User: The target is a cysteine-rich CPCC domain-containing protein from Corallincola, possibly just one domain of it.

Target sequence: MQCPCCDYFTLDQRDRYEICPVCYWEDEPLLDEREASSANLGMALADARINFLAIGACYPSMKKHVLAESKRSMFQHIQRPVVVPKERFSS

Starting nanobody, numbered sequentially: QVQLVESGGGLVQAGGSLRLSCAASGRPISLYTVGWFRQAPGKERESVAAILLISGETHYADSVKGRFTISRDNSKNTVYLQMNSLKPEDTAVYYCAAGRVRNPLDPERYRYWGQGTQVTVSS

Predicted starting complex, target first:
């Protein structure tokens, strides 16, 4: 199953509080990506996704726990798009 | 899926040693936290030791610190529990479990469980 933070297929099941080995996000059931995740120190998933792109972990204190970047290739990765509301800038 | 098979249990005199093995199949054991738990008749299951996913950091229950050692051999896809200075109160069925858990001593988060192996320590 695809990790909602890093988009690597690292999880055995979704929404079961599994720790992703690539980004170290704990897969708490969330209503949406802006909800604060108590399992992840109040971090919202949307912010954790940005952190992963910038530093390679869901948040800075998890960087020491993540799988080495060279080993991520053992998992499939399909980058999911960031959806931005078009109506704000529609022509 | 991950399948776990414990082995190495048996009868031993107090002060003796046993080495338990947890052989995994399906996926690399290094991608999981692996815990050893035990349950004596009429008692609740309790945590014994754990080895964390990726890092291999270890945790022990206070009752076994200094006596038990958890280790992992990734080439054999196996986790071990070396039990030294055994006491009659160590008598239980020992289970290995695997999961991707933040609290390695919380059995509620472990997804995969073995069948258990009996350890009996006679006085």
């Amino acid at each position: 199953m695809q990790c909602p933070c890093c988009d690597y297929f690292t999880l055995d099941q979704r929404d079961r509080y599994e720790i992703c080995p690539v980004c170290y996000w704990e897969d708490e059931p969330l209503l949406d990506e802006r909800e604060a995740s108590s399992a992840n120190l109040g971090m919202a998933l949307a912010d954790a996704r940005i952190n992963f792109l910038a530093i390679g972990a869901c948040y800075p204190s998890m960087k020491k726990h993540v799988l080495a970047e060279s080993k991520r290739s053992m998992f499939q990765h399909i980058q999911r798009p960031v959806v931005v509301p078009k109506e704000r800038f529609s022509s | 899926q991950v399948q776990l098979v414990e082995s190495g249990g048996g009868l031993v005199q107090a002060g003796g040693s046993l080495r338990l093995s947890c052989a995994a199949s399906g996926r690399p054991i290094s991608l999981y936290t692996v815990g050893w738990f035990r349950q004596a008749p009429g008692k609740e299951r309790e945590s014994v030791a754990a080895i964390l996913l990726i890092s291999g950091e270890t945790h022990y229950a206070d009752s076994v610190k200094g006596r038990f050692t958890i280790s992992r051999d990734n080439s054999k896809n196996t986790v071990y529990l070396q039990m030294n200075s055994l006491k009659p109160e160590d008598t239980a069925v020992y289970y290995c479990a695997a999961g991707r858990v933040r609290n390695p001593l919380d059995p509620e988060r472990y997804r995969y469980w073995g069948q258990g192996t009996q350890v009996t320590v006679s006085s």

Reply: Nothing here is measured in a lab: the structures are predicted, and each effect is judged from the modelled interface.

User: The first trial makes L52G in CDR2 and N103S in CDR3. Neither original residue has a steady contact with the target. What happens?

Reply: The pair is computed to be favorable and becomes the parent sequence. Neither new residue contacts the target, but the binder's Leu53 gains packing against target Ile19 and Tyr24, while its Arg100 loses salt bridges to Asp12 and Glu18. Glycine may let CDR2 settle closer, though either substitution could be responsible.

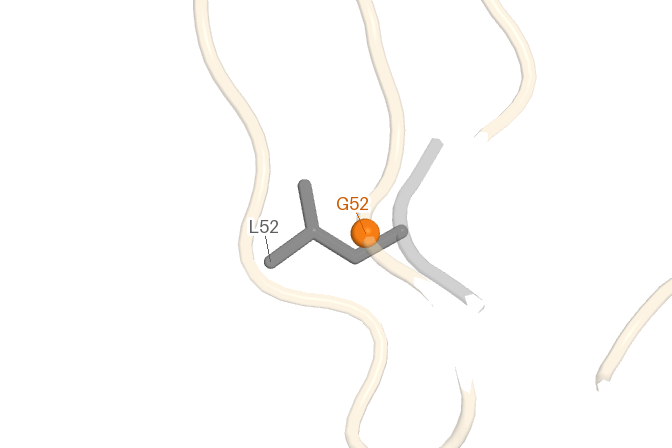
L52G, with no target residue near enough to draw; close-ups show old side chains in gray, new ones in orange and target residues in blue. Only one of the repeated predictions is pictured each time, with dashes for its possible hydrogen bonds; the text follows the consensus of the predictions, so the two can differ.

User: What about L53G with R100S? Leu53 in CDR2 rests on target Ile19, Pro21 and Tyr24. Arg100 in CDR3 lies against target Glu18, Ile19 and Pro21, hydrogen-bonds to the Thr10 backbone, and pairs its own backbone with that of Ile19.

Reply: A far weaker binder is expected, and no reliable binding arrangement emerges. Shrinking both side chains probably leaves the hydrophobic patch around target Ile19 and Pro21 uncovered.

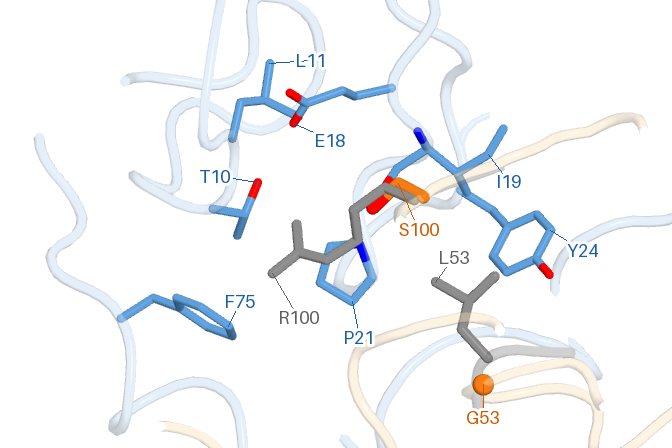
L53G and R100S, laid onto the parent's pose, with target Thr10, Glu18, Ile19, Pro21 and Tyr24.

User: In CDR1, Leu31 sits against target Pro21, Met74 and Phe75, while Tyr32 only grazes Asp12. How do L31S and Y32N fare?

Reply: They are computed to be strongly unfavorable, and the binder cannot be placed with confidence. A small polar serine seems a poor match for leucine's nonpolar neighbors, though losing the tyrosine may also matter.

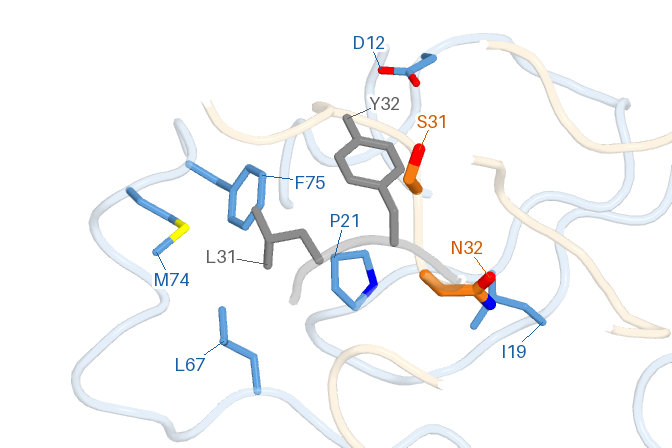
L31S and Y32N, laid onto the parent's pose, with target Asp12, Pro21, Met74 and Phe75.

User: Suppose L53I is paired with R109T. Leu53 covers target Ile19, Pro21 and Tyr24, and Arg109 in CDR3 leans on target Tyr17.

Reply: This variant is expected to be a much weaker binder, with no dependable pose. Isoleucine is still hydrophobic, but branching next to the backbone may fit badly here. Threonine may also be too short to reach the target's Tyr17.

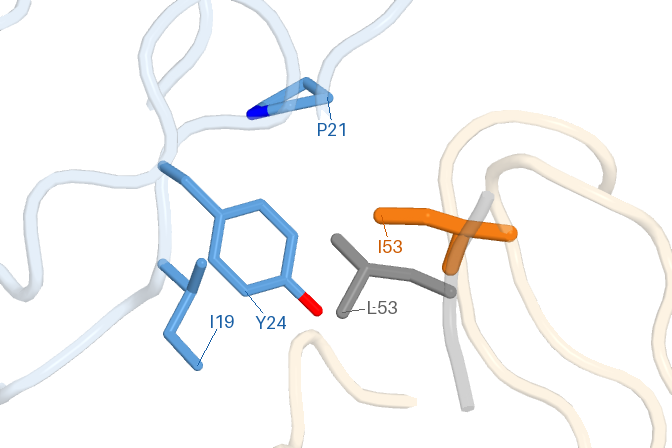
L53I with target Ile19, Pro21 and Tyr24.

User: And L53M with V101T? Leu53 has those same three partners, and Val101 in CDR3 just brushes target Ile19.

Reply: These are computed to be favorable, and both enter the parent sequence. Met53 keeps all three partners, and Thr101 still only brushes Ile19. The binder's Arg102 gains a hydrogen bond to the target's Ala39 backbone and loses packing on Glu26. Flexible, unbranched methionine may follow the patch better, but its effect cannot be separated from threonine's.

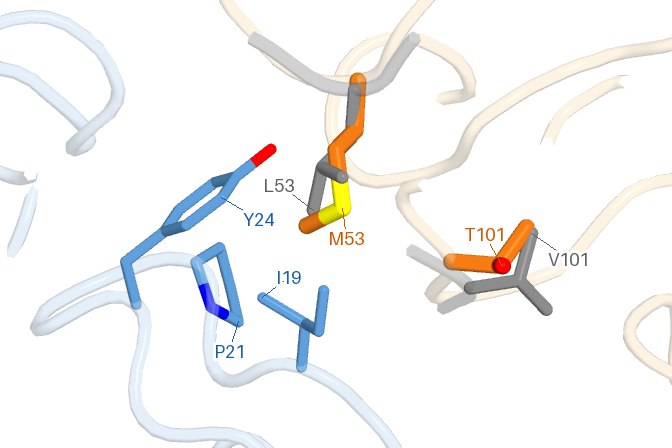
L53M and V101T with target Ile19, Pro21 and Tyr24.

User: Ile54 in CDR2 packs against target Pro21 and Leu67, and Asp106 in CDR3 has no steady partner. What do I54N and D106L do?

Reply: The computed effect is strongly unfavorable. Neither new residue holds a contact. The binder's Leu31 loses target Met74 and Phe75, and its Met53 loses Ile19, although Arg100 regains the Glu18 salt bridge. The binder appears to shift off its hydrophobic contacts, and either substitution could be the cause.

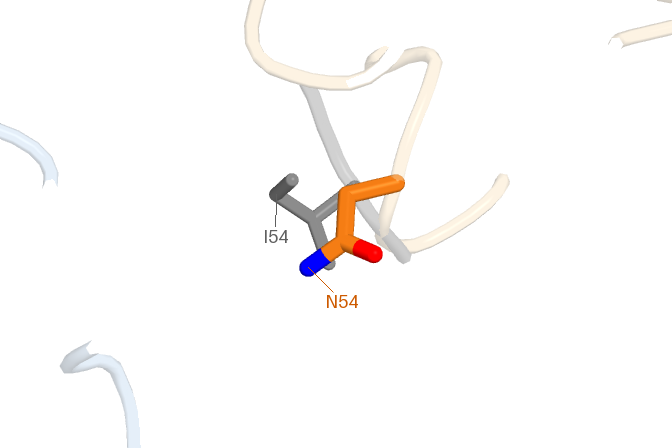
I54N, with the parent laid onto the variant's pose and no target residue near enough to draw.

User: How about Y32T with R100S? Tyr32 now hydrogen-bonds to target Asp12, and Arg100 spans target Thr10, Glu18, Ile19 and Pro21.

Reply: Much weaker binding is expected, and the model settles on no convincing complex. Both replacements offer a hydroxyl, but probably lack the reach of the residues they replace.

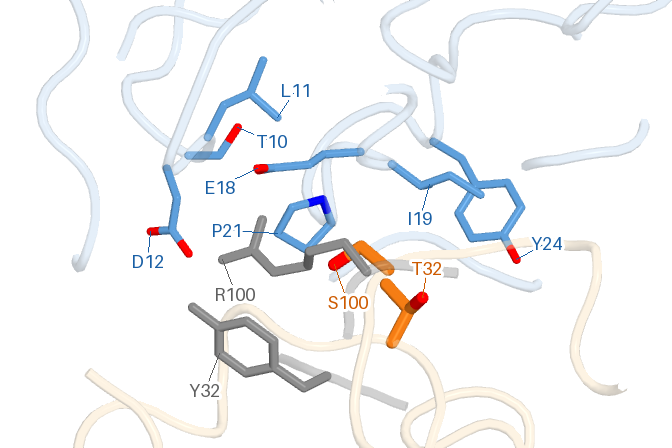
Y32T and R100S with target Thr10, Asp12, Glu18, Ile19 and Pro21.

User: What if I54N comes with P107E? Ile54 rests on target Pro21 and Leu67, while Pro107 in CDR3 makes no lasting contact.

Reply: A stronger binder is expected, and both substitutions are carried forward. Asn54 hydrogen-bonds to the backbones of target Pro21 and His65 and still packs on Leu67; Glu107 has no steady partner. An amide can satisfy backbone groups that isoleucine cannot, which plausibly helps. Since I54N also appeared in an unfavorable pair, its companion matters: D106L may have disturbed CDR3, P107E may help it, or both.

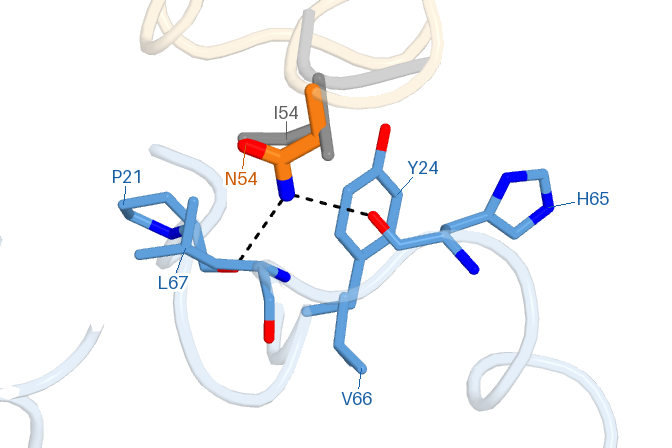
I54N with target Pro21, Tyr24, His65, Val66 and Leu67.

User: Consider L31K with Y32Q. Leu31 now nestles among target Pro21, Leu67, Met74 and Phe75, and Tyr32 bonds to target Asp12.

Reply: The pair is computed to be highly unfavorable, leaving the binding mode uncertain. Lysine would bring a charge into a nonpolar cluster, and glutamine may not reproduce tyrosine's bond. As before, the two positions change together, so their shares are unknown.

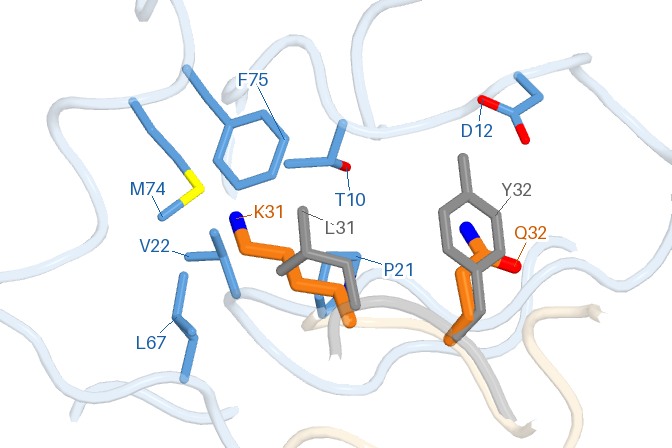
L31K and Y32Q, laid onto the parent's pose, with target Asp12, Pro21, Leu67, Met74 and Phe75.

User: What comes of N54G with R100S? Asn54 bonds to the target's Pro21 and His65 backbones and touches Leu67. Arg100 bonds to target Thr10 and Ile19 and packs along Glu18, Ile19 and Pro21.

Reply: This is expected to be a far weaker binder. Gly54 merely skims target Tyr24. Ser100 keeps the backbone bond and the packing on Glu18 and Ile19, but loses Thr10 and Pro21. The binder's Arg27 and Tyr32 both release target Asp12, and its Leu31 leaves Leu67. New contacts from binder Pro28 to Met74 and Met53 to Tyr24 apparently cannot replace so many lost anchors.

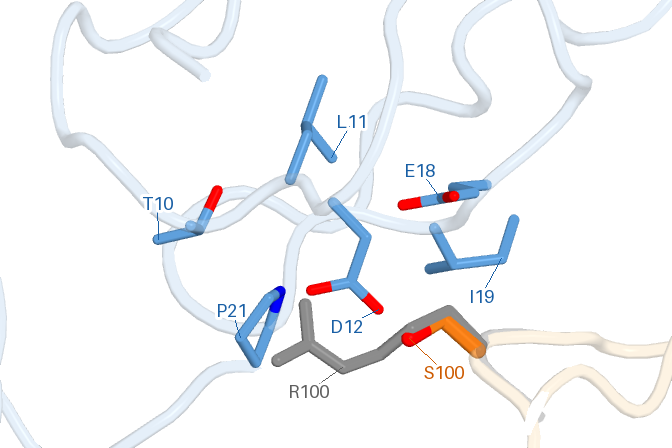
R100S with target Thr10, Asp12, Glu18, Ile19 and Pro21.

User: Met53 lies across target Ile19, Pro21 and Tyr24, and Thr101 lightly touches Ile19. What is the effect of M53P and T101I?

Reply: It is computed to be very unfavorable, with no trustworthy pose. Proline restricts the backbone and has little reach, so it may distort CDR2 and uncover the patch. Isoleucine's extra bulk could contribute too.

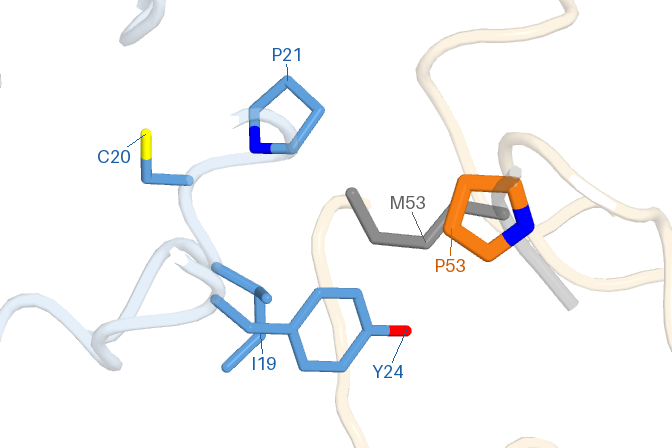
M53P with target Ile19, Cys20, Pro21 and Tyr24.

User: Arg27 in CDR1 forms a salt bridge with target Asp12, and Tyr112 in CDR3 hydrogen-bonds to and packs against that same aspartate. What about R27V and Y112H?

Reply: Expected binding is far weaker, and the binder finds no clear placement. Valine cannot pair with a carboxylate and histidine is shorter than tyrosine, so the target's Asp12 probably loses two partners at once.

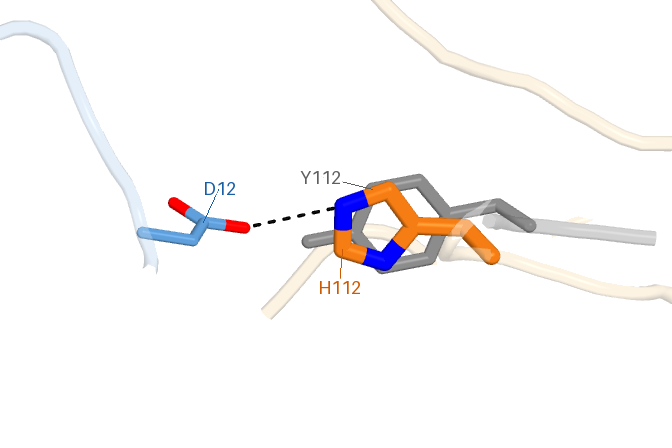
Y112H with target Asp12.

User: How do E57F and R111H do? Glu57 in CDR2 hardly touches target His65, while Arg111 in CDR3 bonds to and rests on target Gln13.

Reply: Together they are computed to be strongly unfavorable. Phe57 finds no steady contact, and His111 bonds to and packs on target Glu18 instead of Gln13. The binder's Met53 loses Tyr24, and its Asn54 loses the bond to Pro21. That loosening of CDR2 may contribute, alongside the loss of Gln13.

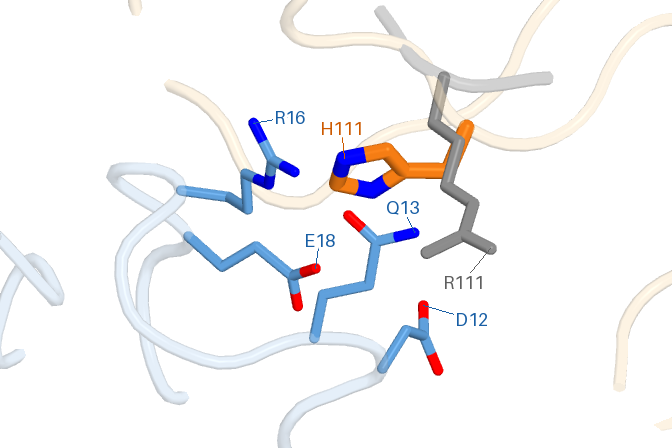
R111H with target Asp12, Gln13, Arg16 and Glu18.

User: Take Y32I with S55D. Tyr32 bonds to target Asp12, and Ser55 in CDR2 grazes Lys64 and His65 on a target helix.

Reply: The variant is expected to be a weaker binder. Asp55 bonds to and packs on target His65, and the binder's Asn54 adds Val66, but Ile32 has no steady contact. In CDR3, Arg100 loses packing on target Ile19, Arg111 loses packing on Gln13, and Arg109 loses a salt bridge that the parent makes with Glu26. The losses seem to outweigh the gains near the helix.

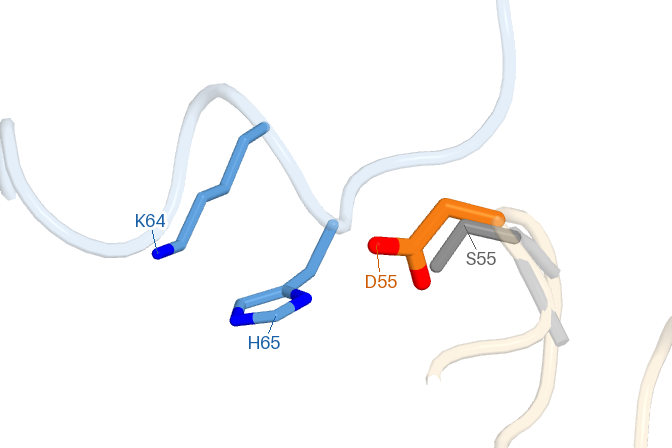
S55D with target Lys64 and His65.

User: And R100L with R109Y? Arg100 runs from the target's Thr10 to its Glu18, Ile19 and Pro21, and Arg109 engages target Tyr17 and Glu26.

Reply: This combination is computed to be unfavorable. Leu100 keeps the backbone bond to Ile19 and packs on target Leu11, Glu18 and Pro21, while Tyr109 holds no contact. The binder's Arg27 picks up the Thr10 backbone bond, and its Pro28 meets Met74. Leucine seems to replace part of arginine's nonpolar stem, but neither new residue supplies a positive charge for this acidic surface.

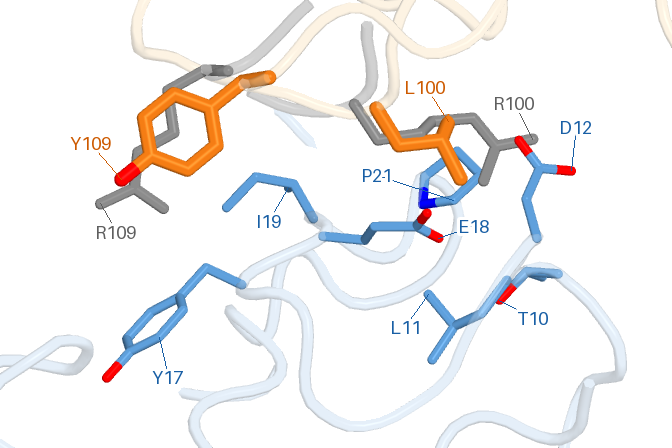
R100L and R109Y with target Thr10, Leu11, Tyr17, Glu18, Ile19 and Pro21.

User: What about R27K and R102K? Arg27 pairs with target Asp12. Arg102 in CDR3 pairs with target Glu26, packs on Ile19, and hydrogen-bonds to Asn40 and the backbones of Tyr24 and Ala39.

Reply: The computed effect is about neutral, and the parent sequence stays. Both lysines keep the salt bridges. Lys102 still packs on Ile19 but trades the three hydrogen bonds for one to target Tyr59. This suggests that charge and reach matter more here than arginine's particular bonds.

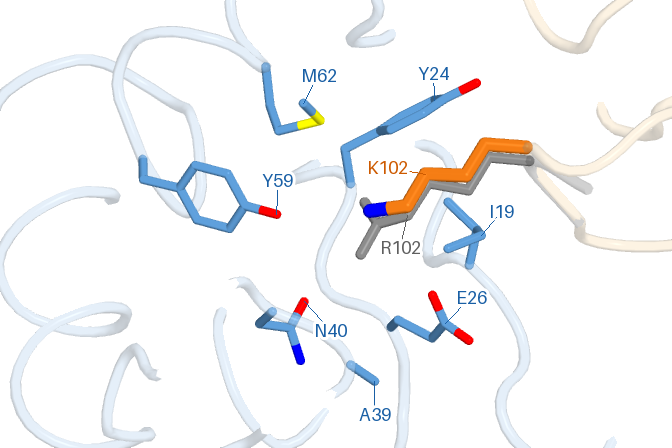
R102K with target Ile19, Tyr24, Glu26, Ala39, Asn40 and Tyr59.

User: How does R27W fare with R100I? Arg27 has its salt bridge to target Asp12, and Arg100 contacts target Thr10, Glu18, Ile19 and Pro21.

Reply: It is expected to be a much weaker binder, without a credible pose. Tryptophan removes the charge facing the target's Asp12, and isoleucine lacks arginine's length and hydrogen-bonding tip. Either loss could explain it.

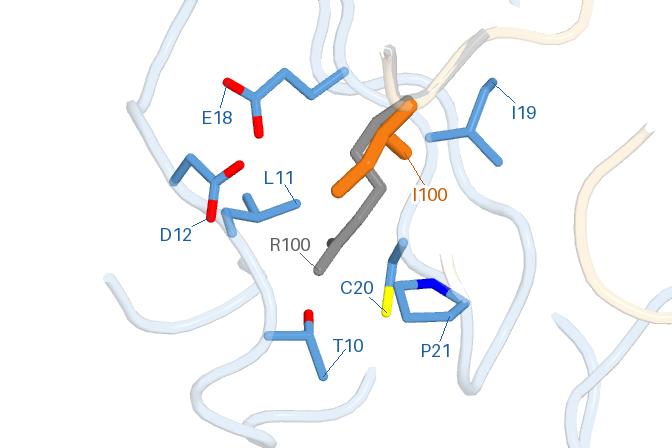
R100I, laid onto the parent's pose, with target Thr10, Leu11, Glu18, Ile19 and Pro21.

User: Which design is best overall?

Reply: The one carrying L52G, L53M, I54N, V101T, N103S and P107E. It is expected to be a far stronger binder than the starting nanobody, although its predicted interface is only moderately confident.

Final sequence: QVQLVESGGGLVQAGGSLRLSCAASGRPISLYTVGWFRQAPGKERESVAAIGMNSGETHYADSVKGRFTISRDNSKNTVYLQMNSLKPEDTAVYYCAAGRTRSPLDEERYRYWGQGTQVTVSS

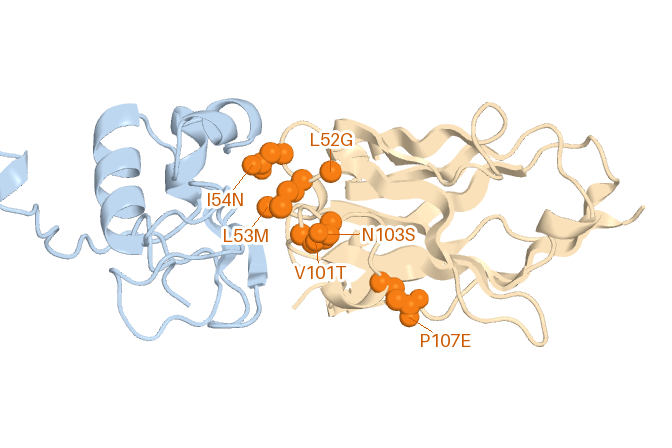
The final complex, with the target in pale blue, the binder in pale orange and the side chains that differ from the start as orange spheres.

User: What does this target want from a binder?

Reply: The predictions favor hydrophobic cover around the target's Pro21, flanked by polar and positive side chains. Since substitutions came in pairs, each position's role is an inference.

On the binder, leucine at 31 suits target Pro21, Leu67, Met74 and Phe75, and methionine or leucine at 53 suits Ile19, Pro21 and Tyr24. Asparagine at 54 can bond to the target's backbone, given suitable neighboring loops. Arginine at 100 combines packing with hydrogen bonds along the target's Ile19 strand and Thr10 loop.

Target Asp12 is best met by a positive charge at binder position 27 and tyrosines at 32 and 112. Target Glu26 is met by positive charges at 102 and 109, and Gln13 by arginine at 111. Lysine appears tolerated at 27 and 102.

The predictions argue against polar or charged residues at 31, glycine, proline or isoleucine at 53, and replacing Tyr32 or Arg100. They also disfavor stripping away the positive charges that face the target's acidic residues.